Antibody changes against a flavodoxin-like domain

The target is a flavodoxin-like domain-containing protein from Candidatus Methanofastidiosa, and the binder is an antibody Fv, with residues numbered sequentially along each chain.

Target sequence: MKVCILYDSKFGTGKTCMEYLGSIIQDKGNDVDIYSVKEIKPDSVPDADLYIFSAPTHLANVSGKMKGFLKKIENKEGKRYSVITTCMAPDKSSATETMEKILNEKGMKRAVQSIKIRVKELKGPAEEYSKEQLKDLAKELMEELGD

Starting design: VH: QVQLPESGPRLVKPSETLSLTCSVSGESISRGLNHWTWIRQHPGKGLEWIGNISQTEFAYYSPSLKTRLTISIDTSKNQFYLRLNSATAADTAVYYCARYGALIIHPNRAILVISVWGQGTTVTVSS VL: DIVMTQSPLSLPVTPGEPASISCRSSQSLVDRDRRNLLDWYLQKPGQSPQLLIYLASKRFSGVPDRFSGSGSGTYFTLKISRVEAEDVGVYYCMQNLQYPYTFGQGTKVEIK

A model of the two together, with the target as the first chain:
Amino acid sequence: MKVCILYDSKFGTGKTCMEYLGSIIQDKGNDVDIYSVKEIKPDSVPDADLYIFSAPTHLANVSGKMKGFLKKIENKEGKRYSVITTCMAPDKSSATETMEKILNEKGMKRAVQSIKIRVKELKGPAEEYSKEQLKDLAKELMEELGD
Amino acid sequence: QVQLPESGPRLVKPSETLSLTCSVSGESISRGLNHWTWIRQHPGKGLEWIGNISQTEFAYYSPSLKTRLTISIDTSKNQFYLRLNSATAADTAVYYCARYGALIIHPNRAILVISVWGQGTTVTVSS
Amino acid sequence: DIVMTQSPLSLPVTPGEPASISCRSSQSLVDRDRRNLLDWYLQKPGQSPQLLIYLASKRFSGVPDRFSGSGSGTYFTLKISRVEAEDVGVYYCMQNLQYPYTFGQGTKVEIK
């Protein structure tokens, strides 16, 4: 299937995570496009079977760049999505819920449960167990959409 | 600026293991959606793709070599490796490492291509 | 495996004249996005291969515009509008559609 990954990343951790996820999805025989929301306009997003959105949190909220990008997405009714956030305190973040609300209002359908990836410091790498979260997410996505 | 020097023994005895290292410099081996690739060229012959590996350690192998071939990656050393067991004279070739990586096409579309090649190293399998 | 067949295998040329190399695949190289996943490489004497053309017709960065690619499906052509001495070497087509990736036999271009 075709998968489009759209991310916002301030310090590179989110980009690194999405590149790793993209590699897993490619290894399973899928086509993957990855874009920074800073480098692509919402109306230029290519057609895909699955859209994966990833953003950092700021003060427990979704990044403003990603939030603005999602509000401008059009013509994606019935398309499937998955949400991933990076944060230092996953249990205190509402960023995934905010992104899901906007995407649902655009008529998109969540493919699997959203995930939150913990980072130990603002500029630090994701924790080592986040690779297992990304492997598990890819497996769930393939089971849900690849039948 | 990205360079992919190959290293390893130039002479391998029949039945022994052919082992090569590709040392990636100028970028992180974990960057992007790259497939780190081995390609060989027999004397006086054309190019043969033999396998690749991604940063997730998932590898694809040429069917003709699959039973003897192992490709591995060490992201902490920025290297990936070729091991070909039970070498024969038919494995004598120039071995290249290469980056099979994303090329961004305007407007913001991507295609995987082999855009960076190592210099190649000649391996001879002979008693 | 997709078999790639090049013609001719040897191509002596006179500098300043055009050259044409063909490549045929045993099955269609068109993907689901209608892209032709065919790449062309040049291996100059004593050098590693270098990418010339991707997606059948797109020139890679730094490749002179005297090189052009065309074709679709199972038949592809590389043309050099005016051959220069620096264009000598072996030209390979490669299918970029599916594992295992496969190359043509190569076309040796040399000055006669």

No laboratory measurements stand behind what follows: the structures and the effects on binding are all computational predictions.

The first design changes A to D at position 110 of the heavy chain, in CDR-H3, and is expected to reduce affinity greatly. In the starting design, A110 makes only slight contact with the target's D33. With D110 in its place, the model no longer settles on a reliable way for the two proteins to dock. A likely reason is charge, since the change sets one acidic side chain near another. The starting design remains the running best.

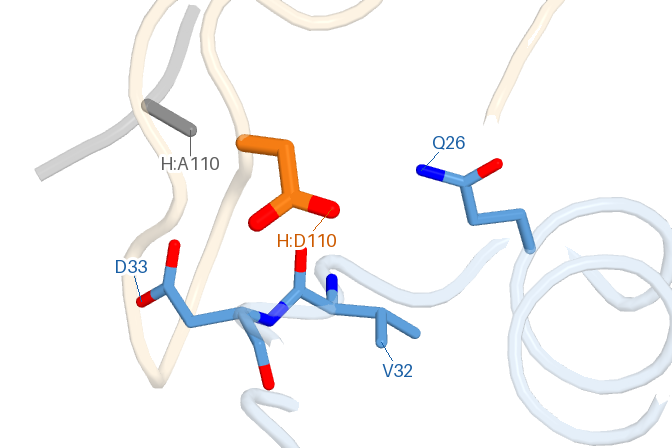
Heavy-chain change A to D at position 110, laid onto the earlier design's pose, with the old side chain gray, the new one orange and the target's Q26, V32 and D33 blue. The close-ups each come from a single predicted structure, whose polar contacts are dashed; some don't hold up in repeat predictions, and the text doesn't count them.

The second design changes Y to W at position 60 of the heavy chain, in CDR-H2. It too is expected to reduce affinity greatly, and the running best is kept. Y60 lightly touches the target's D27, and with W60 the predicted docking becomes unreliable. Tryptophan is larger than tyrosine, so it may be too bulky for this spot, though so slight a starting contact explains little by itself.

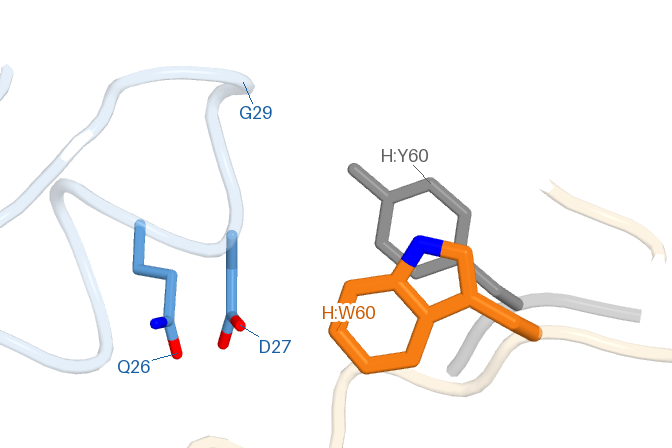
Heavy-chain change Y to W at position 60, near the target's Q26, D27 and G29.

In the light chain, D becomes G at position 33, in CDR-L1. This design is expected to reduce affinity greatly and is set aside. D33 of the light chain forms a salt bridge with the target's K2. Glycine has no side chain to carry a charge, so that attraction cannot form, and the model finds no dependable docking. The loss of the salt bridge is the probable cause.

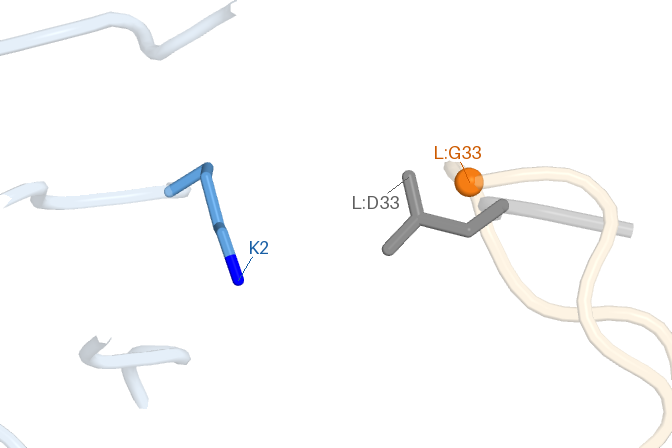
Light-chain change D to G at position 33, with the target's K2.

Changing L to Q at position 112 of the heavy chain, in CDR-H3, is expected to enhance affinity, and this design becomes the running best. The contacts do not show why: both L112 and Q112 only brush against the target's Q26. A polar side chain may simply be more at ease than a greasy one beside the polar glutamine.

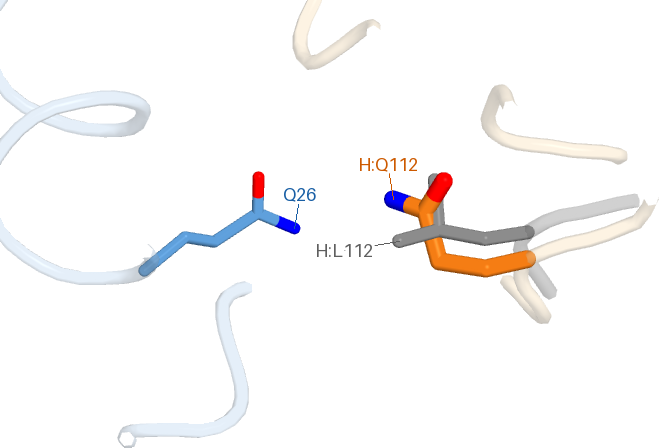
Heavy-chain change L to Q at position 112, beside the target's Q26.

The next design changes I to R at position 104 of the heavy chain, also in CDR-H3. It is expected to enhance affinity and is carried forward. I104 has no lasting contact with the target. The side chain of R104 hydrogen-bonds to the backbone of the target's I34 and lies against the target's Y35, while N108 of the heavy chain now rests against the target's S44. The gain probably comes from a long, polar side chain finding partners that isoleucine could not.

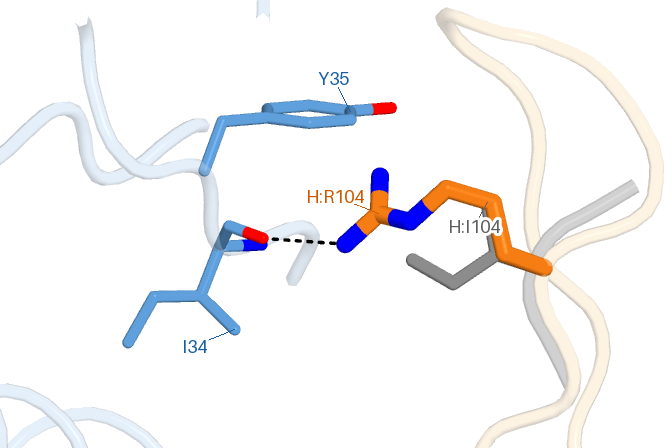
Heavy-chain change I to R at position 104, with the target's I34 and Y35.

At position 32 of the heavy chain, in CDR-H1, G is changed to L. The design is expected to reduce affinity greatly, so the running best does not move. The backbone of G32 hydrogen-bonds to the target's E19. With L32 the model has no trustworthy docking in which to look for that bond. Leucine's added bulk is the likeliest problem, because glycine has no side chain to accommodate.

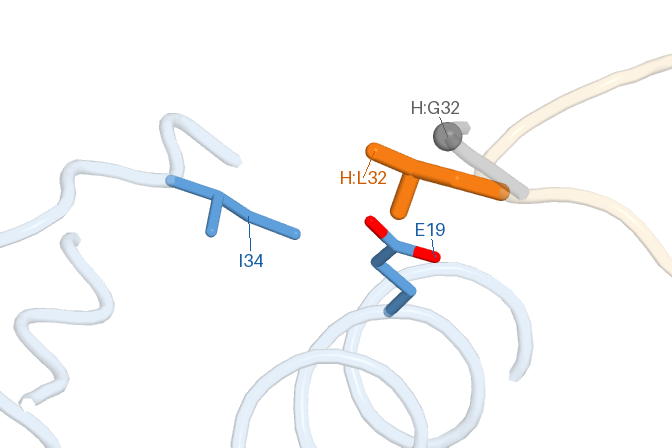
Heavy-chain change G to L at position 32, near the target's E19 and I34.

Three changes come together here: L to H at position 33 and N to S at position 108 of the heavy chain, and R to K at position 32 of the light chain. The design is expected to reduce affinity greatly and is dropped. L33 sits against the target's E19, G22, V32 and I34. N108 bonds through its backbone to the target's Y35 and through its side chain to the backbone of S44, and R32 of the light chain lightly touches M1. With all three altered, the predicted docking is lost. Putting a polar histidine where leucine meets V32 and I34 may contribute, but nothing here separates the three changes.

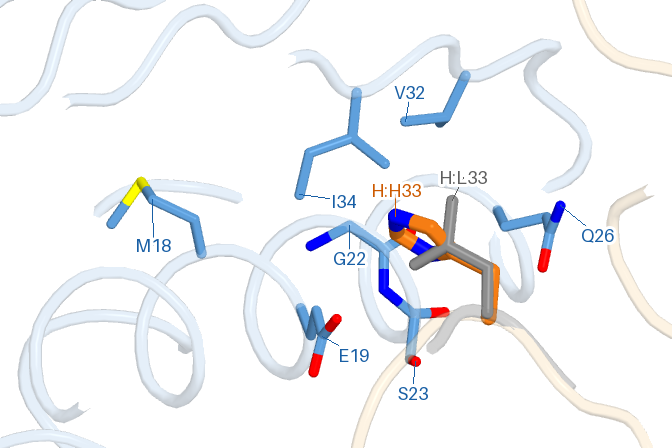
Heavy-chain change L to H at position 33, laid onto the earlier design's pose, with the target's M18, E19, G22, S23, Q26, V32 and I34.

Returning to position 104 of the heavy chain, the next design changes R to P. Affinity is expected to stay about the same, and R104 is retained. P104 loses the bond to the backbone of I34 and the contact with Y35, and N108 lets go of both Y35 and S44. In exchange, R109 of the heavy chain forms a salt bridge with the target's D31 and also meets D33. The new charge pairing may offset what is lost.

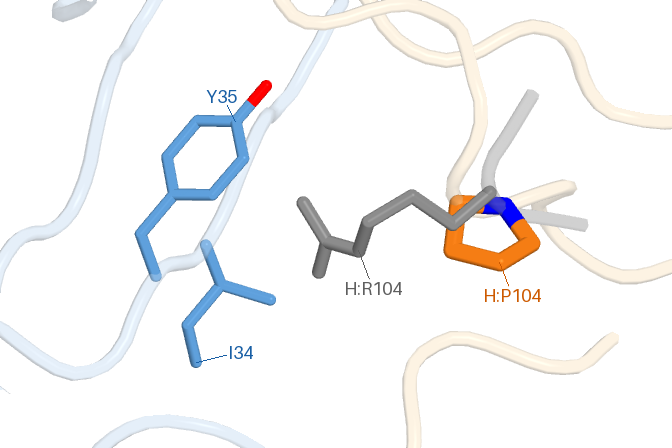
Heavy-chain change R to P at position 104, with the target's I34 and Y35.

Another design combines S to R at position 30 and R to Q at position 31 of the heavy chain with D to G at position 33 of the light chain. It is expected to leave affinity about the same, and it is not carried forward. S30 only grazes the target's E19, whereas R30 lies against P125. R31 sits close to K15, a like charge that Q31 removes. G33 of the light chain gives up the salt bridge with K2, but also the repulsion from the nearby D31. These effects may balance. The same light-chain change looked far more harmful alone, in an earlier background, so its cost seems to depend on its surroundings.

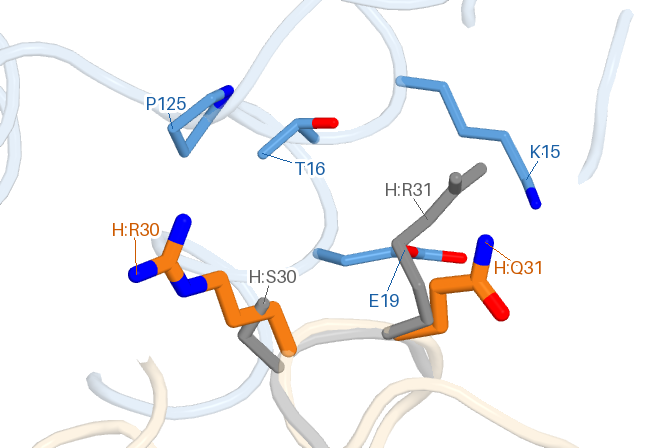
Heavy-chain changes S to R at position 30 and R to Q at position 31, near the target's K15, T16, E19 and P125.

Changing H to R at position 35 of the heavy chain, in CDR-H1, is expected to enhance affinity, and the design becomes the running best. H35 lies against the target's Q26 and hydrogen-bonds to D27. R35 gives up the contact with Q26 and forms a salt bridge with D27. R32 of the light chain also gains a salt bridge, with the target's D49. A firmly positive side chain facing an acidic residue is the probable source of the improvement.

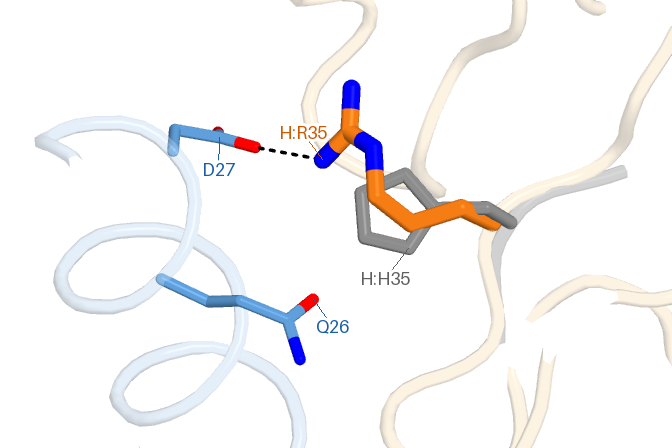
Heavy-chain change H to R at position 35, with the target's Q26 and D27.

Position 110 of the heavy chain is altered again, this time from A to S. No real shift in affinity is expected, and A110 stays. The alanine lightly touches the target's D33 and Y35; the serine lightly touches D33 alone. Serine is small and uncharged, which may be why it is tolerated here.

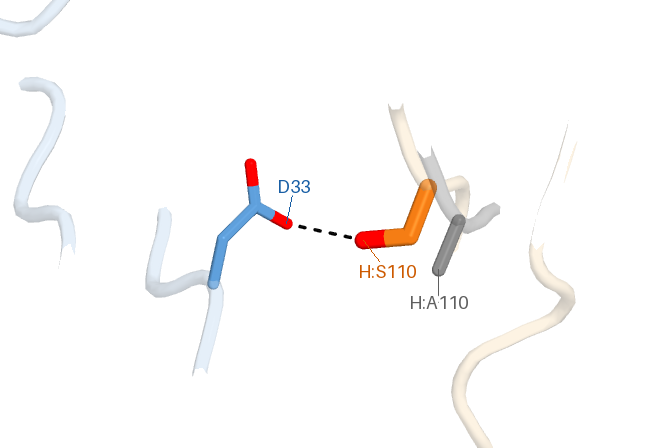
Heavy-chain change A to S at position 110, near the target's D33.

The next design changes Y to H at position 60 of the heavy chain, along with R to N at position 32 and R to L at position 35 of the light chain. It is expected to reduce affinity, and the running best stands. The side chain of Y60 now hydrogen-bonds to the backbone of the target's D27, and H60 keeps only a faint touch. N32 loses the salt bridge with D49, and L35 loses a slight contact with D31. L33 of the heavy chain picks up Q26, evidently not enough to compensate. Losing positive charge near acidic residues may matter, but the three changes cannot be told apart.

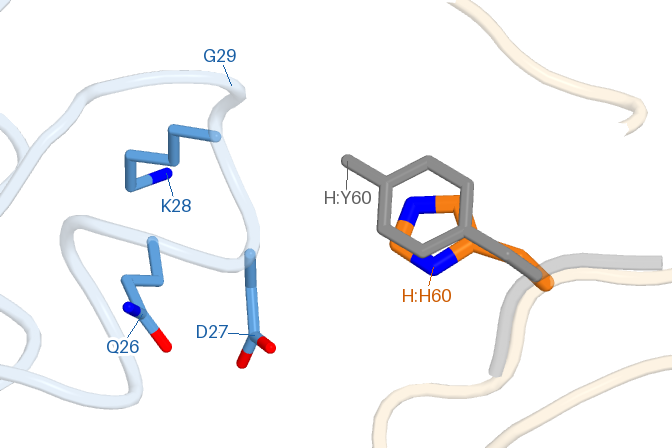
Heavy-chain change Y to H at position 60, near the target's Q26, D27, K28 and G29.

With G changed to P at position 32 of the heavy chain, the design is expected to reduce affinity greatly and is rejected. This time the model still shows a docked complex. P32 lies against the target's E19, but the backbone hydrogen bond that G32 makes there is gone, and L33 trades its contact with E19 for one with Q26. The lost backbone bond is a reasonable explanation.

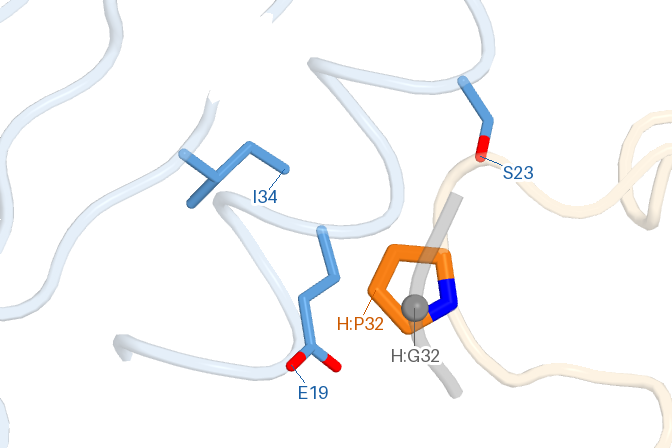
Heavy-chain change G to P at position 32, with the target's E19, S23 and I34.

Three heavy-chain changes are made at once: S to F at position 30, F to Y at position 58 and A to T at position 102. The design is expected to enhance affinity and becomes the running best. F30 lies against the target's T16 and P125, where S30 only grazed E19. Y58 keeps its predecessor's contact with D27, and position 102 touches nothing before or after. Elsewhere, R31 forms a salt bridge with E19, and Q112 hydrogen-bonds to Q26. The broad aromatic surface of F30 is a plausible contributor, but the credit cannot be assigned to any one change.

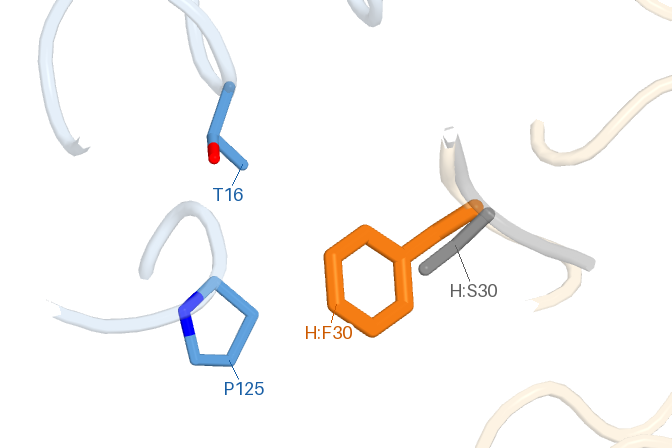
Heavy-chain change S to F at position 30, with the target's T16 and P125.

Another heavy-chain trio changes Y to K at position 58, Y to H at position 60 and A to N at position 110. This design is expected to reduce affinity greatly, and the running best is unchanged. K58 still lies against D27, but H60 loses the hydrogen bond to that residue's backbone. N110 gains a backbone hydrogen bond to D33 and contact with Y35. R104 and R109 form salt bridges with E39 and D33, and R109 also reaches P46. Against this, S54 loses its bond to D27 and N108 loses S44. The lost polar contacts may outweigh the new ones, though the changes are not separated.

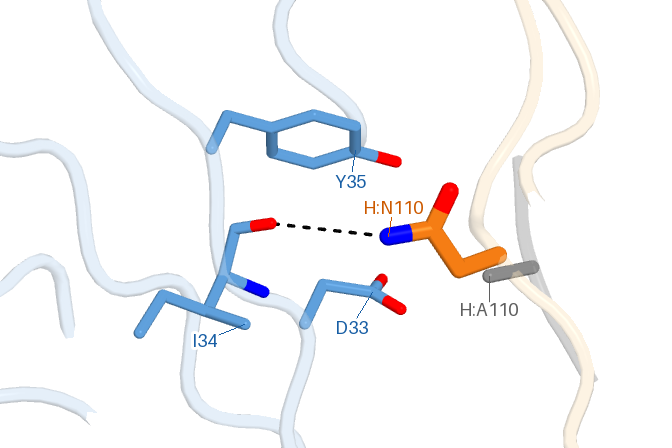
Heavy-chain change A to N at position 110, with the target's D33, I34 and Y35.

The overall best is therefore the design with F30, R35, Y58, T102, R104 and Q112 in the heavy chain, and it is expected to enhance affinity greatly over the starting design.

Best design: VH: QVQLPESGPRLVKPSETLSLTCSVSGESIFRGLNRWTWIRQHPGKGLEWIGNISQTEYAYYSPSLKTRLTISIDTSKNQFYLRLNSATAADTAVYYCARYGTLRIHPNRAIQVISVWGQGTTVTVSS VL: DIVMTQSPLSLPVTPGEPASISCRSSQSLVDRDRRNLLDWYLQKPGQSPQLLIYLASKRFSGVPDRFSGSGSGTYFTLKISRVEAEDVGVYYCMQNLQYPYTFGQGTKVEIK

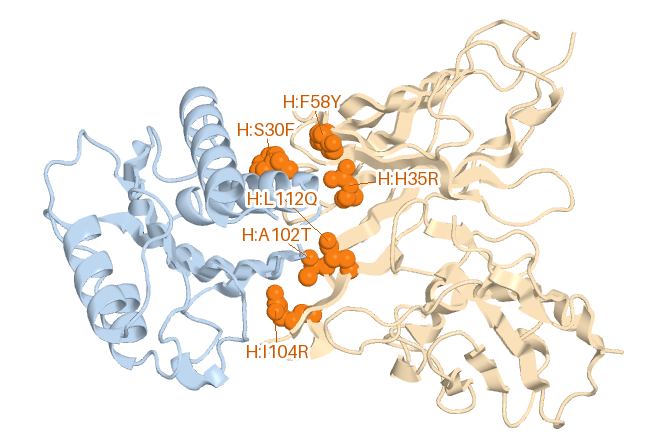
The whole complex, with the target pale blue, the binder pale orange and the side chains that differ from the start shown as orange spheres.

For this target, the predictions favor a binder whose heavy chain carries most of the interface. Around the target's D27 they favor positive charge at position 35 and hydrogen-bonding side chains at 54 and 56. Tyrosine is the safest choice at 60: tryptophan alone does badly, and histidine appears only in designs that lose. Position 32 should remain glycine, since both leucine and proline are costly and its backbone bonds to E19. Leucine at 33 suits the greasy patch at V32 and I34, though its replacement was modelled only alongside other changes.

An aromatic residue at 30 fits beside T16 and P125, with its own share of the gain unproven. In CDR-H3, arginine at 104 helps when it replaces isoleucine, yet proline there is predicted to do about as well. Glutamine is favored over leucine at 112. Position 110 is best kept small and uncharged; aspartate should be avoided near D33, and asparagine is doubtful. In the light chain, acidic D33 can pair with K2, but its value varies with the rest of the design, while arginines at 32 and 35 face acidic residues and are sensibly kept.